Side-chain replacements in a nanobody against a YgjP-like metallopeptidase domain

The target was a YgjP-like metallopeptidase domain-containing protein from Stella.

Target sequence: MRSLHFDGMELAVRLKVHPRACRIVLRVDPQDASIDLVVPRGVRLAEAVAFARSKGEWIRRRIEALPPKVPFVDGNVIPVLGCDRRIRHRGLRCAEARGAVWTEEPGELHVVGEDAHLPRRIADWLKLQAREDFARRARLFAETTGQEVRRVVVRDTRSRWGSCAVDGTLSFSWRLVHAPAFVIDYVVAHEVAHLTEMNHGRHFWAVVDRLVPDSGRPRAWLRVKGGSLLRFG

Starting nanobody, numbered sequentially along the chain: EVQLQESGGGLVQAGGSLRLSCAASGRTFSTYNMGWFRQAPGKEREFVAEIPASGSRTYYADSVKGRFTISRDNAKNTVYLQMNSLKPEDTAVYYCAAFRDLGIRPDYWGQGTQVTVSS

A model of the two together, with the target as the first chain:
């Protein structure tokens, strides 16, 4: 990780060498606004930096277009599995605590610890909730199709909301925990449908249509609002 | 690298029609979902239409349903947006995008083509 300075901005830059790349590729990470600079083998650091500087206005526009960040701090409201919850920092410890993060009443999410630790503690808790919830949905959908889910994992991926491995392992971005229930259902059903059909042909979509009432609405939601899910943390 | 190039934008009176084209260069067109987005000055980019690689179904924003039709020709590596019954609110830069199914963001964007609808 390196810093790049231009136009009053200080940017974190990740340099990645790709053996088959033919050109320098510059990408803005939608989660943290850092810069991925993918270069062919043999490109010097100075050349890569010069290329990035030449694209300063493009970088600024991409960063400015990102959805607002929603930090995991006391008082902020975050959606959790379809329910908005206000983060309540209960101090370093709390007699009512059921671990570092817990829920009790609707609308609140309680956390203990030092301020600097809250984002990680909340994210760790959300990952657990996501895995349990997505596995439950996946097993219910798989019962409908007569298939068996080998395993459900969650990841902090920036490329796909979900995927299905050949061995039957379903993977999801844990950040779907922030999505509405109908979106979560669709993504999970989509990957369950891959247990029966690996390609996205007519038969695949027939399976999806059996599992959820409408694939169009959640797809549209993800295209428009999906980027905002990356901004929690 | 895949490049997407839009064409067919221009000035049209309200009620008129335009057809946008997006030509793709590269080997991956037939495996990508293709879509159209638009961005008016001072507004966020918004989804317009999507057509999966299979071509088996299409998706539209509510604001354009019944007026716009997305289609693709995999032999020509081209996606189209037929825009009918245009309104001044449709004025925007229209972008073509390529993305994987359930991809978090488009893998490729075009440079955009301006559509202006006068009243």
């Amino acid at each position: 990780m390196r810093s790049l300075h231009f136009d009053g901005m200080e940017l974190a830059v990740r340099l990645k060498v790709h053996p088959r790349a033919c050109r320098i590729v510059l990408r803005v990470d939608p989660q943290d606004a850092s810069i991925d600079l993918v270069v062919p083998r043999g490109v010097r650091l100075a050349e890569a930096v010069a290329f990035a500087r030449s694209k300063g206005e493009w970088i600024r526009r991409r960063i400015e277009a990102l959805p607002p960040k929603v930090p995991f701090v006391d008082g902020n409201v975050i959606p959790v599995l379809g329910c908005d919850r206000r983060i309540r920092h209960r101090g370093l410890r709390c007699a009512e605590a059921r671990g570092a993060v817990w829920t009790e009443e609707p609308g609140e999410l309680h956390v203990v610890g030092e301020d600097a630790h809250l984002p990680r503690r909340i994210a760790d808790w959300l990952k657990l909730q996501a895995r349990e919830d997505f596995a439950r949905r996946a097993r219910l959908f798989a019962e409908t199709t007569g298939q068996e889910v080998r395993r459900v994992v969650v990841r902090d991926t920036r490329s796909r909301w979900g995927s299905c491995a050949v061995d039957g392992t379903l993977s999801f971005s844990w950040r779907l925990v922030h999505a509405p229930a109908f979106v979560i259902d669709y993504v999970v059903a989509h990957e369950v449908a891959h247990l029966t059909e690996m390609n996205h042909g007519r038969h695949f979509w027939a399976v999806v249509d059996r599992l959820v009432p409408d694939s169009g609405r959640p797809r549209a939601w993800l295209r428009v609002k999906g980027g905002s899910l990356l901004r929690f943390g | 690298e895949v490049q997407l190039q839009e064409s067919g934008g221009g000035l049209v009176q309200a009620g008129g029609s335009l057809r946008l084209s997006c030509a793709a260069s590269g080997r991956t067109f037939s495996t990508y979902n293709m879509g159209w987005f638009r961005q008016a000055p001072g507004k966020e980019r918004e989804f317009v239409a999507e057509i999966p690689a299979s071509g088996s179904r299409t998706y539209y924003a509510d604001s354009v349903k019944g007026r716009f039709t997305i289609s693709r020709d995999n032999a020509k590596n081209t996606v189209y947006l037929q825009m009918n019954s245009l309104k001044p609110e449709d004025t925007a830069v229209y972008y073509c995008a390529a993305f994987r199914d359930l991809g978090i963001r488009p893998d490729y964007w075009g440079q955009g083509t301006q559509v202006t609808v006068s009243s």

Every structure and binding effect described here was predicted by computation, not measured.

1. The first mutant carried D101T in CDR3. The binder's Asp101 hydrogen-bonded to target His190, formed a salt bridge with Arg219 and lay against His200 and Trp205. The variant showed poorer predicted binding, and the starting design remained the incumbent. Thr101 still touched His190 and Trp205, and its backbone bonded to target Arg223, but the His190 hydrogen bond and the contacts with His200 and Arg219 were gone. Threonine probably engaged too little of this pocket.

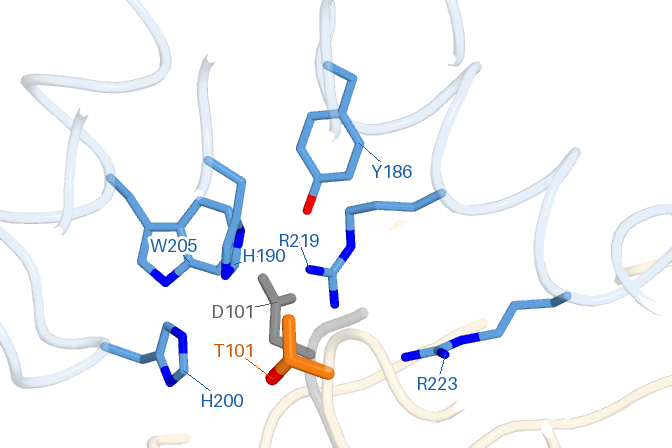
D101T among target His190, His200, Trp205 and Arg219, with the old side chain gray, the new one orange and target residues blue. Dashes in these pictures mark polar contacts in a single prediction; only those that persist from model to model count as bonds in the text.

2. E50L replaced the CDR2 glutamate that formed salt bridges with Arg219 and Arg223 on a target helix. This amounted to a large downgrade in predicted binding and was discarded. No reliable docking arrangement emerged, so the contacts of Leu50 could not be assessed. A hydrocarbon side chain would presumably leave the two positive charges without a partner.

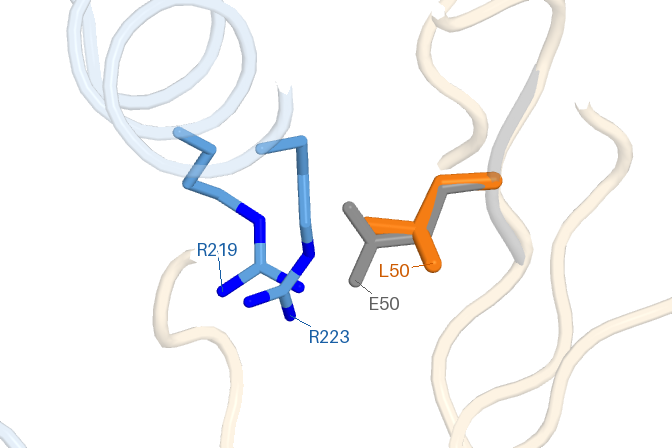
E50L beside target Arg219 and Arg223, with the variant laid onto the earlier design's pose.

3. R105T shortened a CDR3 residue that rested on target Pro30. With this replacement, predicted binding stayed about level, and the incumbent was retained. Thr105 also rested on Pro30, which suggested that the contact needed neither arginine's length nor its charge.

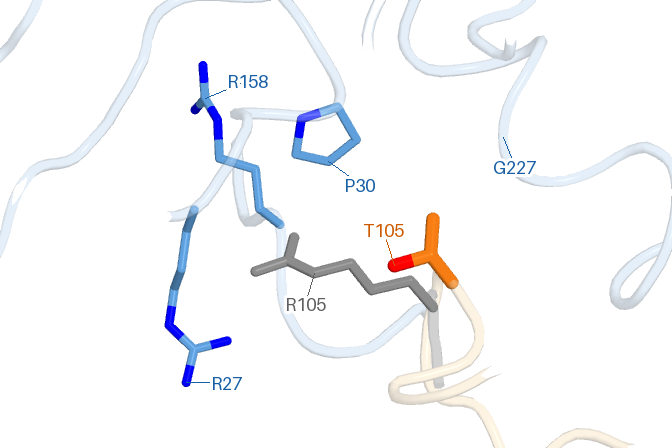
R105T with target Arg27, Pro30 and Arg158.

4. Y59Q/L102D altered both CDR2 and CDR3. The binder's Tyr59 hydrogen-bonded to target Ser215 and covered Gly216 and Arg219, while Leu102 sat against Tyr186, Val187 and His190 and made a main-chain hydrogen bond with Trp161. The mutant was predicted to be a far weaker binder than the incumbent and was dropped. Its position on the target could not be modelled with confidence. Placing a carboxylate in a largely nonpolar pocket near target Glu191 was a plausible cause, as was losing the aromatic ring at 59, but the two effects could not be separated.

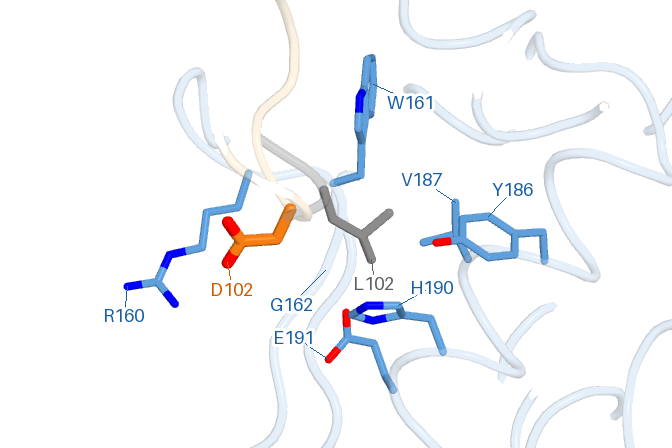
L102D with target Trp161, Tyr186, Val187, His190 and Glu191.

5. E50Q exchanged the binder carboxylate that paired with target Arg219 and Arg223 for an amide. The variant showed much poorer predicted binding and was not kept. Again, no dependable complex was obtained. Because glutamine preserves the size of glutamate and can still form hydrogen bonds, the result pointed to the negative charge itself as the requirement.

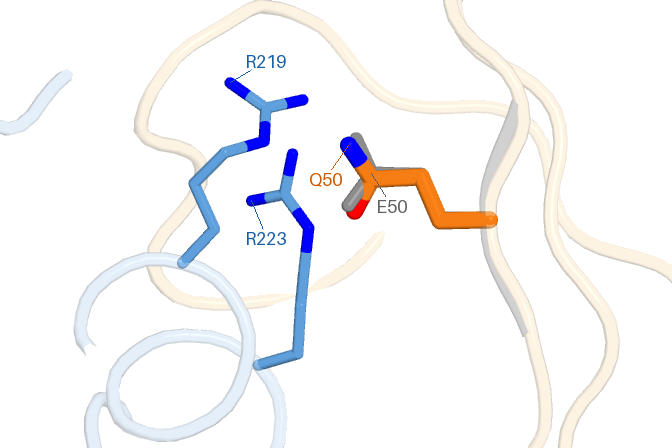
E50Q next to target Arg219 and Arg223, with the variant superimposed on the earlier design's pose.

6. In S54L/L102M, the replaced CDR2 serine had only grazed target His200 and Trp205, and the replaced CDR3 leucine had occupied the pocket of Tyr186, Val187 and His190. The pair was an upgrade to predicted binding and became the incumbent. Leu54 lay against target Asn199 and His200, while Met102 kept the pocket contacts and the main-chain bond to Trp161. Framework Phe47 lost touch with target Val224. Added surface at 54 or a better fit of the flexible methionine could have accounted for the gain, but neither was tested alone.

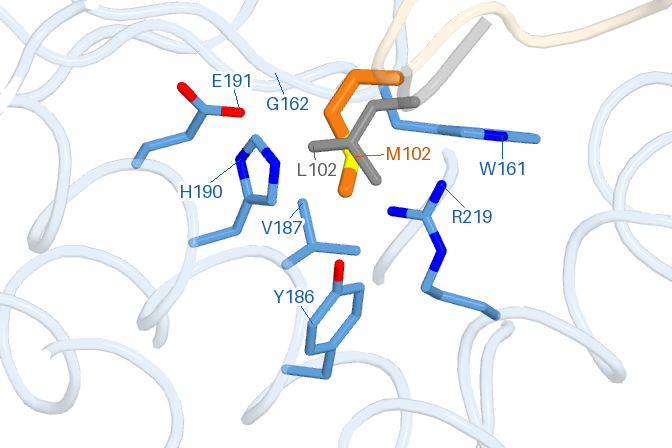
L102M with target Trp161, Tyr186, Val187 and His190.

7. L54D/F99L replaced the new CDR2 leucine, which contacted target Asn199 and His200, and a CDR3 phenylalanine that leaned on Arg223. Predicted binding went up, and both replacements were carried forward alongside Met102. Asp54 only brushed target His200, Gly201 and Arg202, while Leu99 stayed against Arg223. The backbone of binder Arg100 gained a hydrogen bond to Arg223, and Asp101 gained contact with Trp205, although Glu1 lost contact with Arg23. Leucine may have let CDR3 settle more closely, or aspartate may have suited the nearby Arg202. In either case, a hydrophobic residue at 54 appeared dispensable.

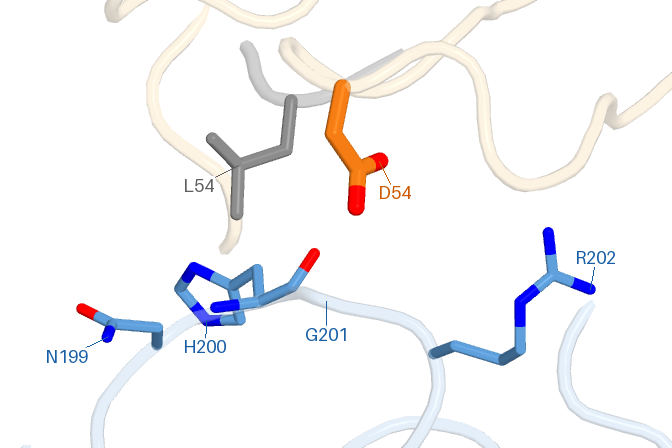
L54D beside target Asn199, His200, Gly201 and Arg202.

8. E50Y/R105T replaced Glu50, the salt-bridge partner of target Arg219 and Arg223, and Arg105, which touched target Pro30 and lay near the like-charged Arg62. The mutant was a much weaker predicted binder than the incumbent and was set aside. Tyr50 lay against Arg223 without either salt bridge, and Thr105 kept the Pro30 contact. Binder Arg57 also lost its hold on target Trp205 and Asp209, and new contacts from Tyr59 and Trp109 evidently did not compensate. Since R105T alone had been neutral in the starting design, losing Glu50 was the likelier cause.

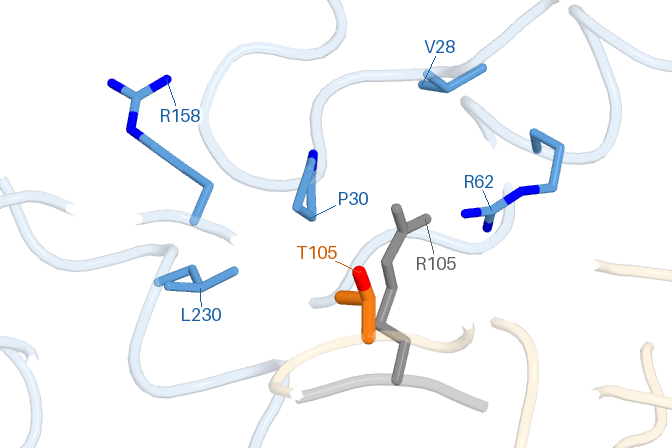
R105T with target Val28, Pro30 and Arg62.

9. R57L/L99P replaced a CDR2 arginine that lay on target Trp205 and formed a salt bridge with Asp209, together with the CDR3 leucine beside Arg223. The variant showed far poorer predicted binding, leaving the incumbent in place. Leu57 made no consistent contact with the target. Pro99 still touched Arg223, but binder Asp101 lost its hydrogen bonds to His190 and Arg223. The missing ion pair, a CDR3 backbone constrained by proline, or both may have been responsible.

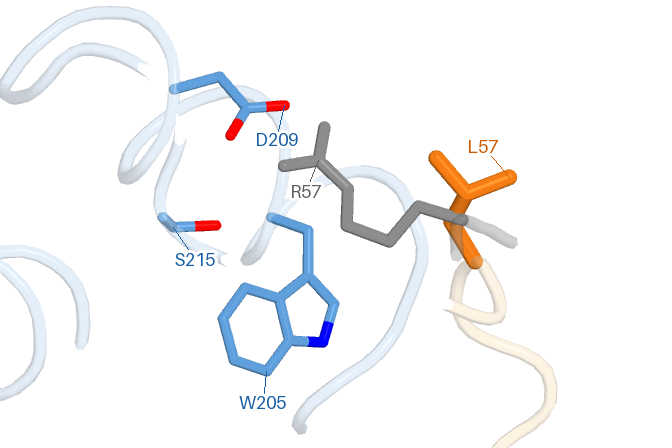
R57L with target Trp205, Asp209 and Ser215.

10. D101Y replaced the CDR3 aspartate, which in the incumbent bonded to target His190 and Arg219, touched His200 and Trp205, and reached Arg223 through its backbone. The replacement was essentially neutral for predicted binding and was not adopted. Tyr101 gave up the polar bonds but packed against His190, His200, Trp205 and Arg219. Its broad ring apparently made up for the loss, as the small threonine had not in the starting design, so charge did not seem essential here.

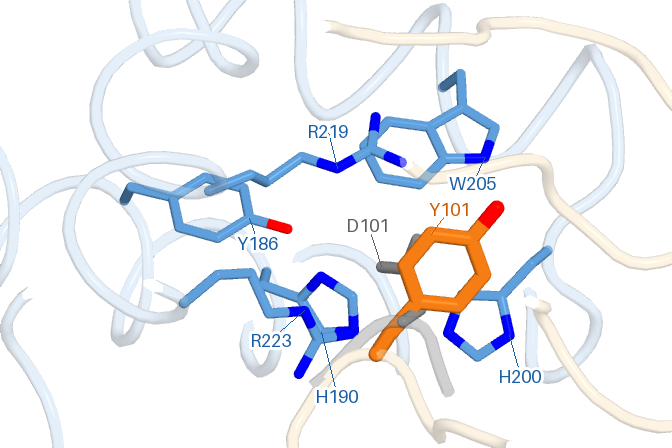
D101Y among target His190, His200, Trp205 and Arg219.

11. R57F/L99Q changed the binder arginine that engaged target Trp205 and Asp209 and the leucine that contacted Arg223. Predicted binding fell sharply, and the mutant was discarded. Phe57 lay against target Arg219 instead, leaving Asp209 without its partner. Gln99 touched and hydrogen-bonded to Arg223, but the backbones of binder Arg100 and Asp101 no longer bonded to that residue. Both mutants lacking Arg57 had now fared badly, which suggested a role for its salt bridge, although each had also altered position 99.

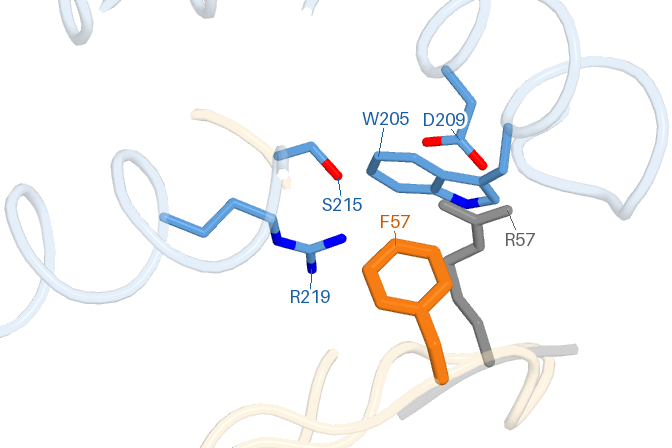
R57F with target Trp205, Asp209 and Arg219.

12. E50W put an indole in place of the binder glutamate that bridged target Arg219 and Arg223. The mutant was predicted to bind far more weakly than the incumbent and was not retained. Trp50 touched both arginines but could not offset their charge. Although contacts appeared elsewhere, binder Phe47 parted from Arg223, Arg57 parted from Trp205, and Asp101 lost its hydrogen bond to His190. Aromatic packing seemed no substitute for the ion pairs, and the bulk may also have displaced neighboring residues.

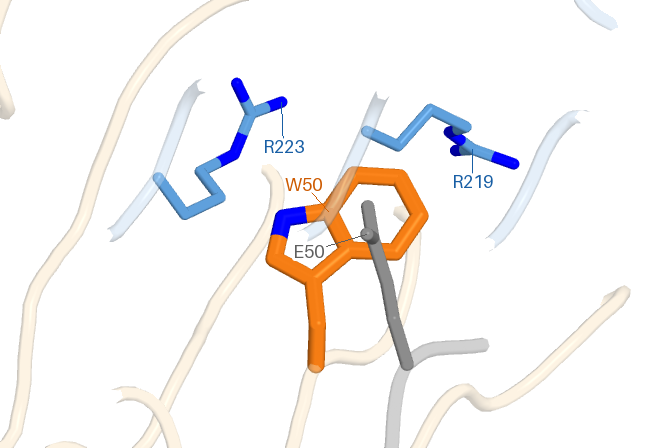
E50W beside target Arg219 and Arg223.

13. R100Q removed the charge from a CDR3 residue whose backbone hydrogen-bonded to target Arg223. The variant showed roughly unchanged predicted binding, and the incumbent stood. Gln100 kept the backbone bond and added a hydrogen bond to target Arg160. The contacts did not explain why this addition brought no benefit.

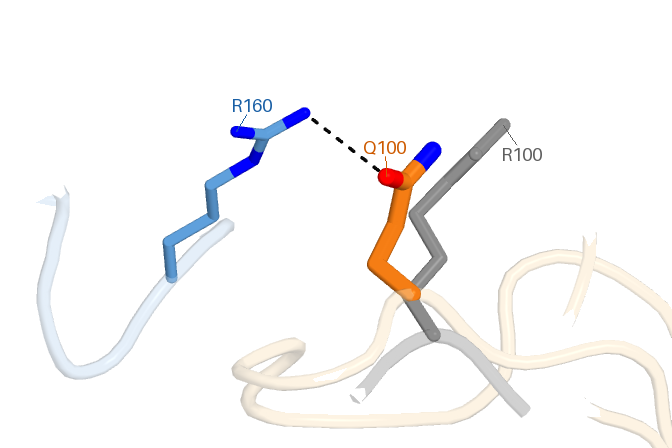
R100Q beside target Arg160.

14. Y59W enlarged the CDR2 aromatic residue that hydrogen-bonded to target Ser215 and covered Gly216 and Arg219. This proved an upgrade to predicted binding and became the incumbent. Trp59 preserved those interactions and also reached target Trp205. Nearby, binder Ser56 gained a hydrogen bond to the backbone of His200 and a contact with Gly201. The larger ring probably covered more of this helical surface while still supplying a hydrogen-bond donor.

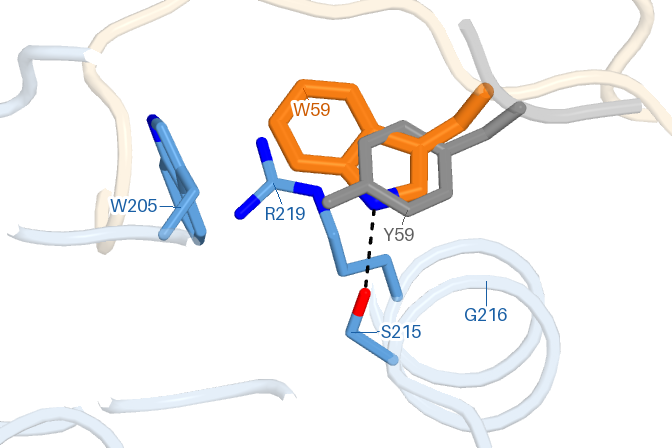
Y59W with target Trp205, Ser215, Gly216 and Arg219.

The best design overall differed from the start by S54D/Y59W/F99L/L102M. It was predicted to bind far better than the starting nanobody, and its interface was modelled with confidence.

Final sequence: EVQLQESGGGLVQAGGSLRLSCAASGRTFSTYNMGWFRQAPGKEREFVAEIPADGSRTWYADSVKGRFTISRDNAKNTVYLQMNSLKPEDTAVYYCAALRDMGIRPDYWGQGTQVTVSS

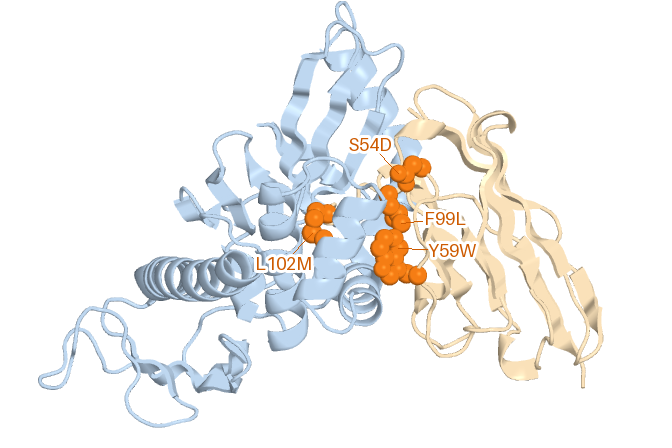
The whole final complex, with the target pale blue, the binder pale orange and the side chains that differ from the start as orange spheres.

The predictions favored a binder organized around target Arg219 and Arg223. Their clearest requirement was the negative charge of binder Glu50, with framework Phe37 and Phe47 and CDR3 Leu99 packed around Arg223. In CDR2, they favored tryptophan at 59, spanning target Trp205 to Arg219, and, less certainly, arginine at 57 opposite Asp209.

In CDR3, position 101 accepted either a carboxylate that bonded to target His190 and Arg219 or an aromatic ring that packed against them. Position 102 suited a nonpolar side chain, methionine in the best design, against target Tyr186, Val187 and His190. Binder Ile104, which was never varied, lay along the target loop from Arg158 to Trp161 and, like Met102, bonded to its main chain. Positions 54, 100 and 105 appeared tolerant.

The predictions argued most firmly against uncharged residues at 50, whether aliphatic, polar or aromatic, and also against threonine at 101. Glutamine at 59, aspartate at 102, hydrophobic residues at 57, and proline or glutamine at 99 were disfavored too, though only on the evidence of paired replacements.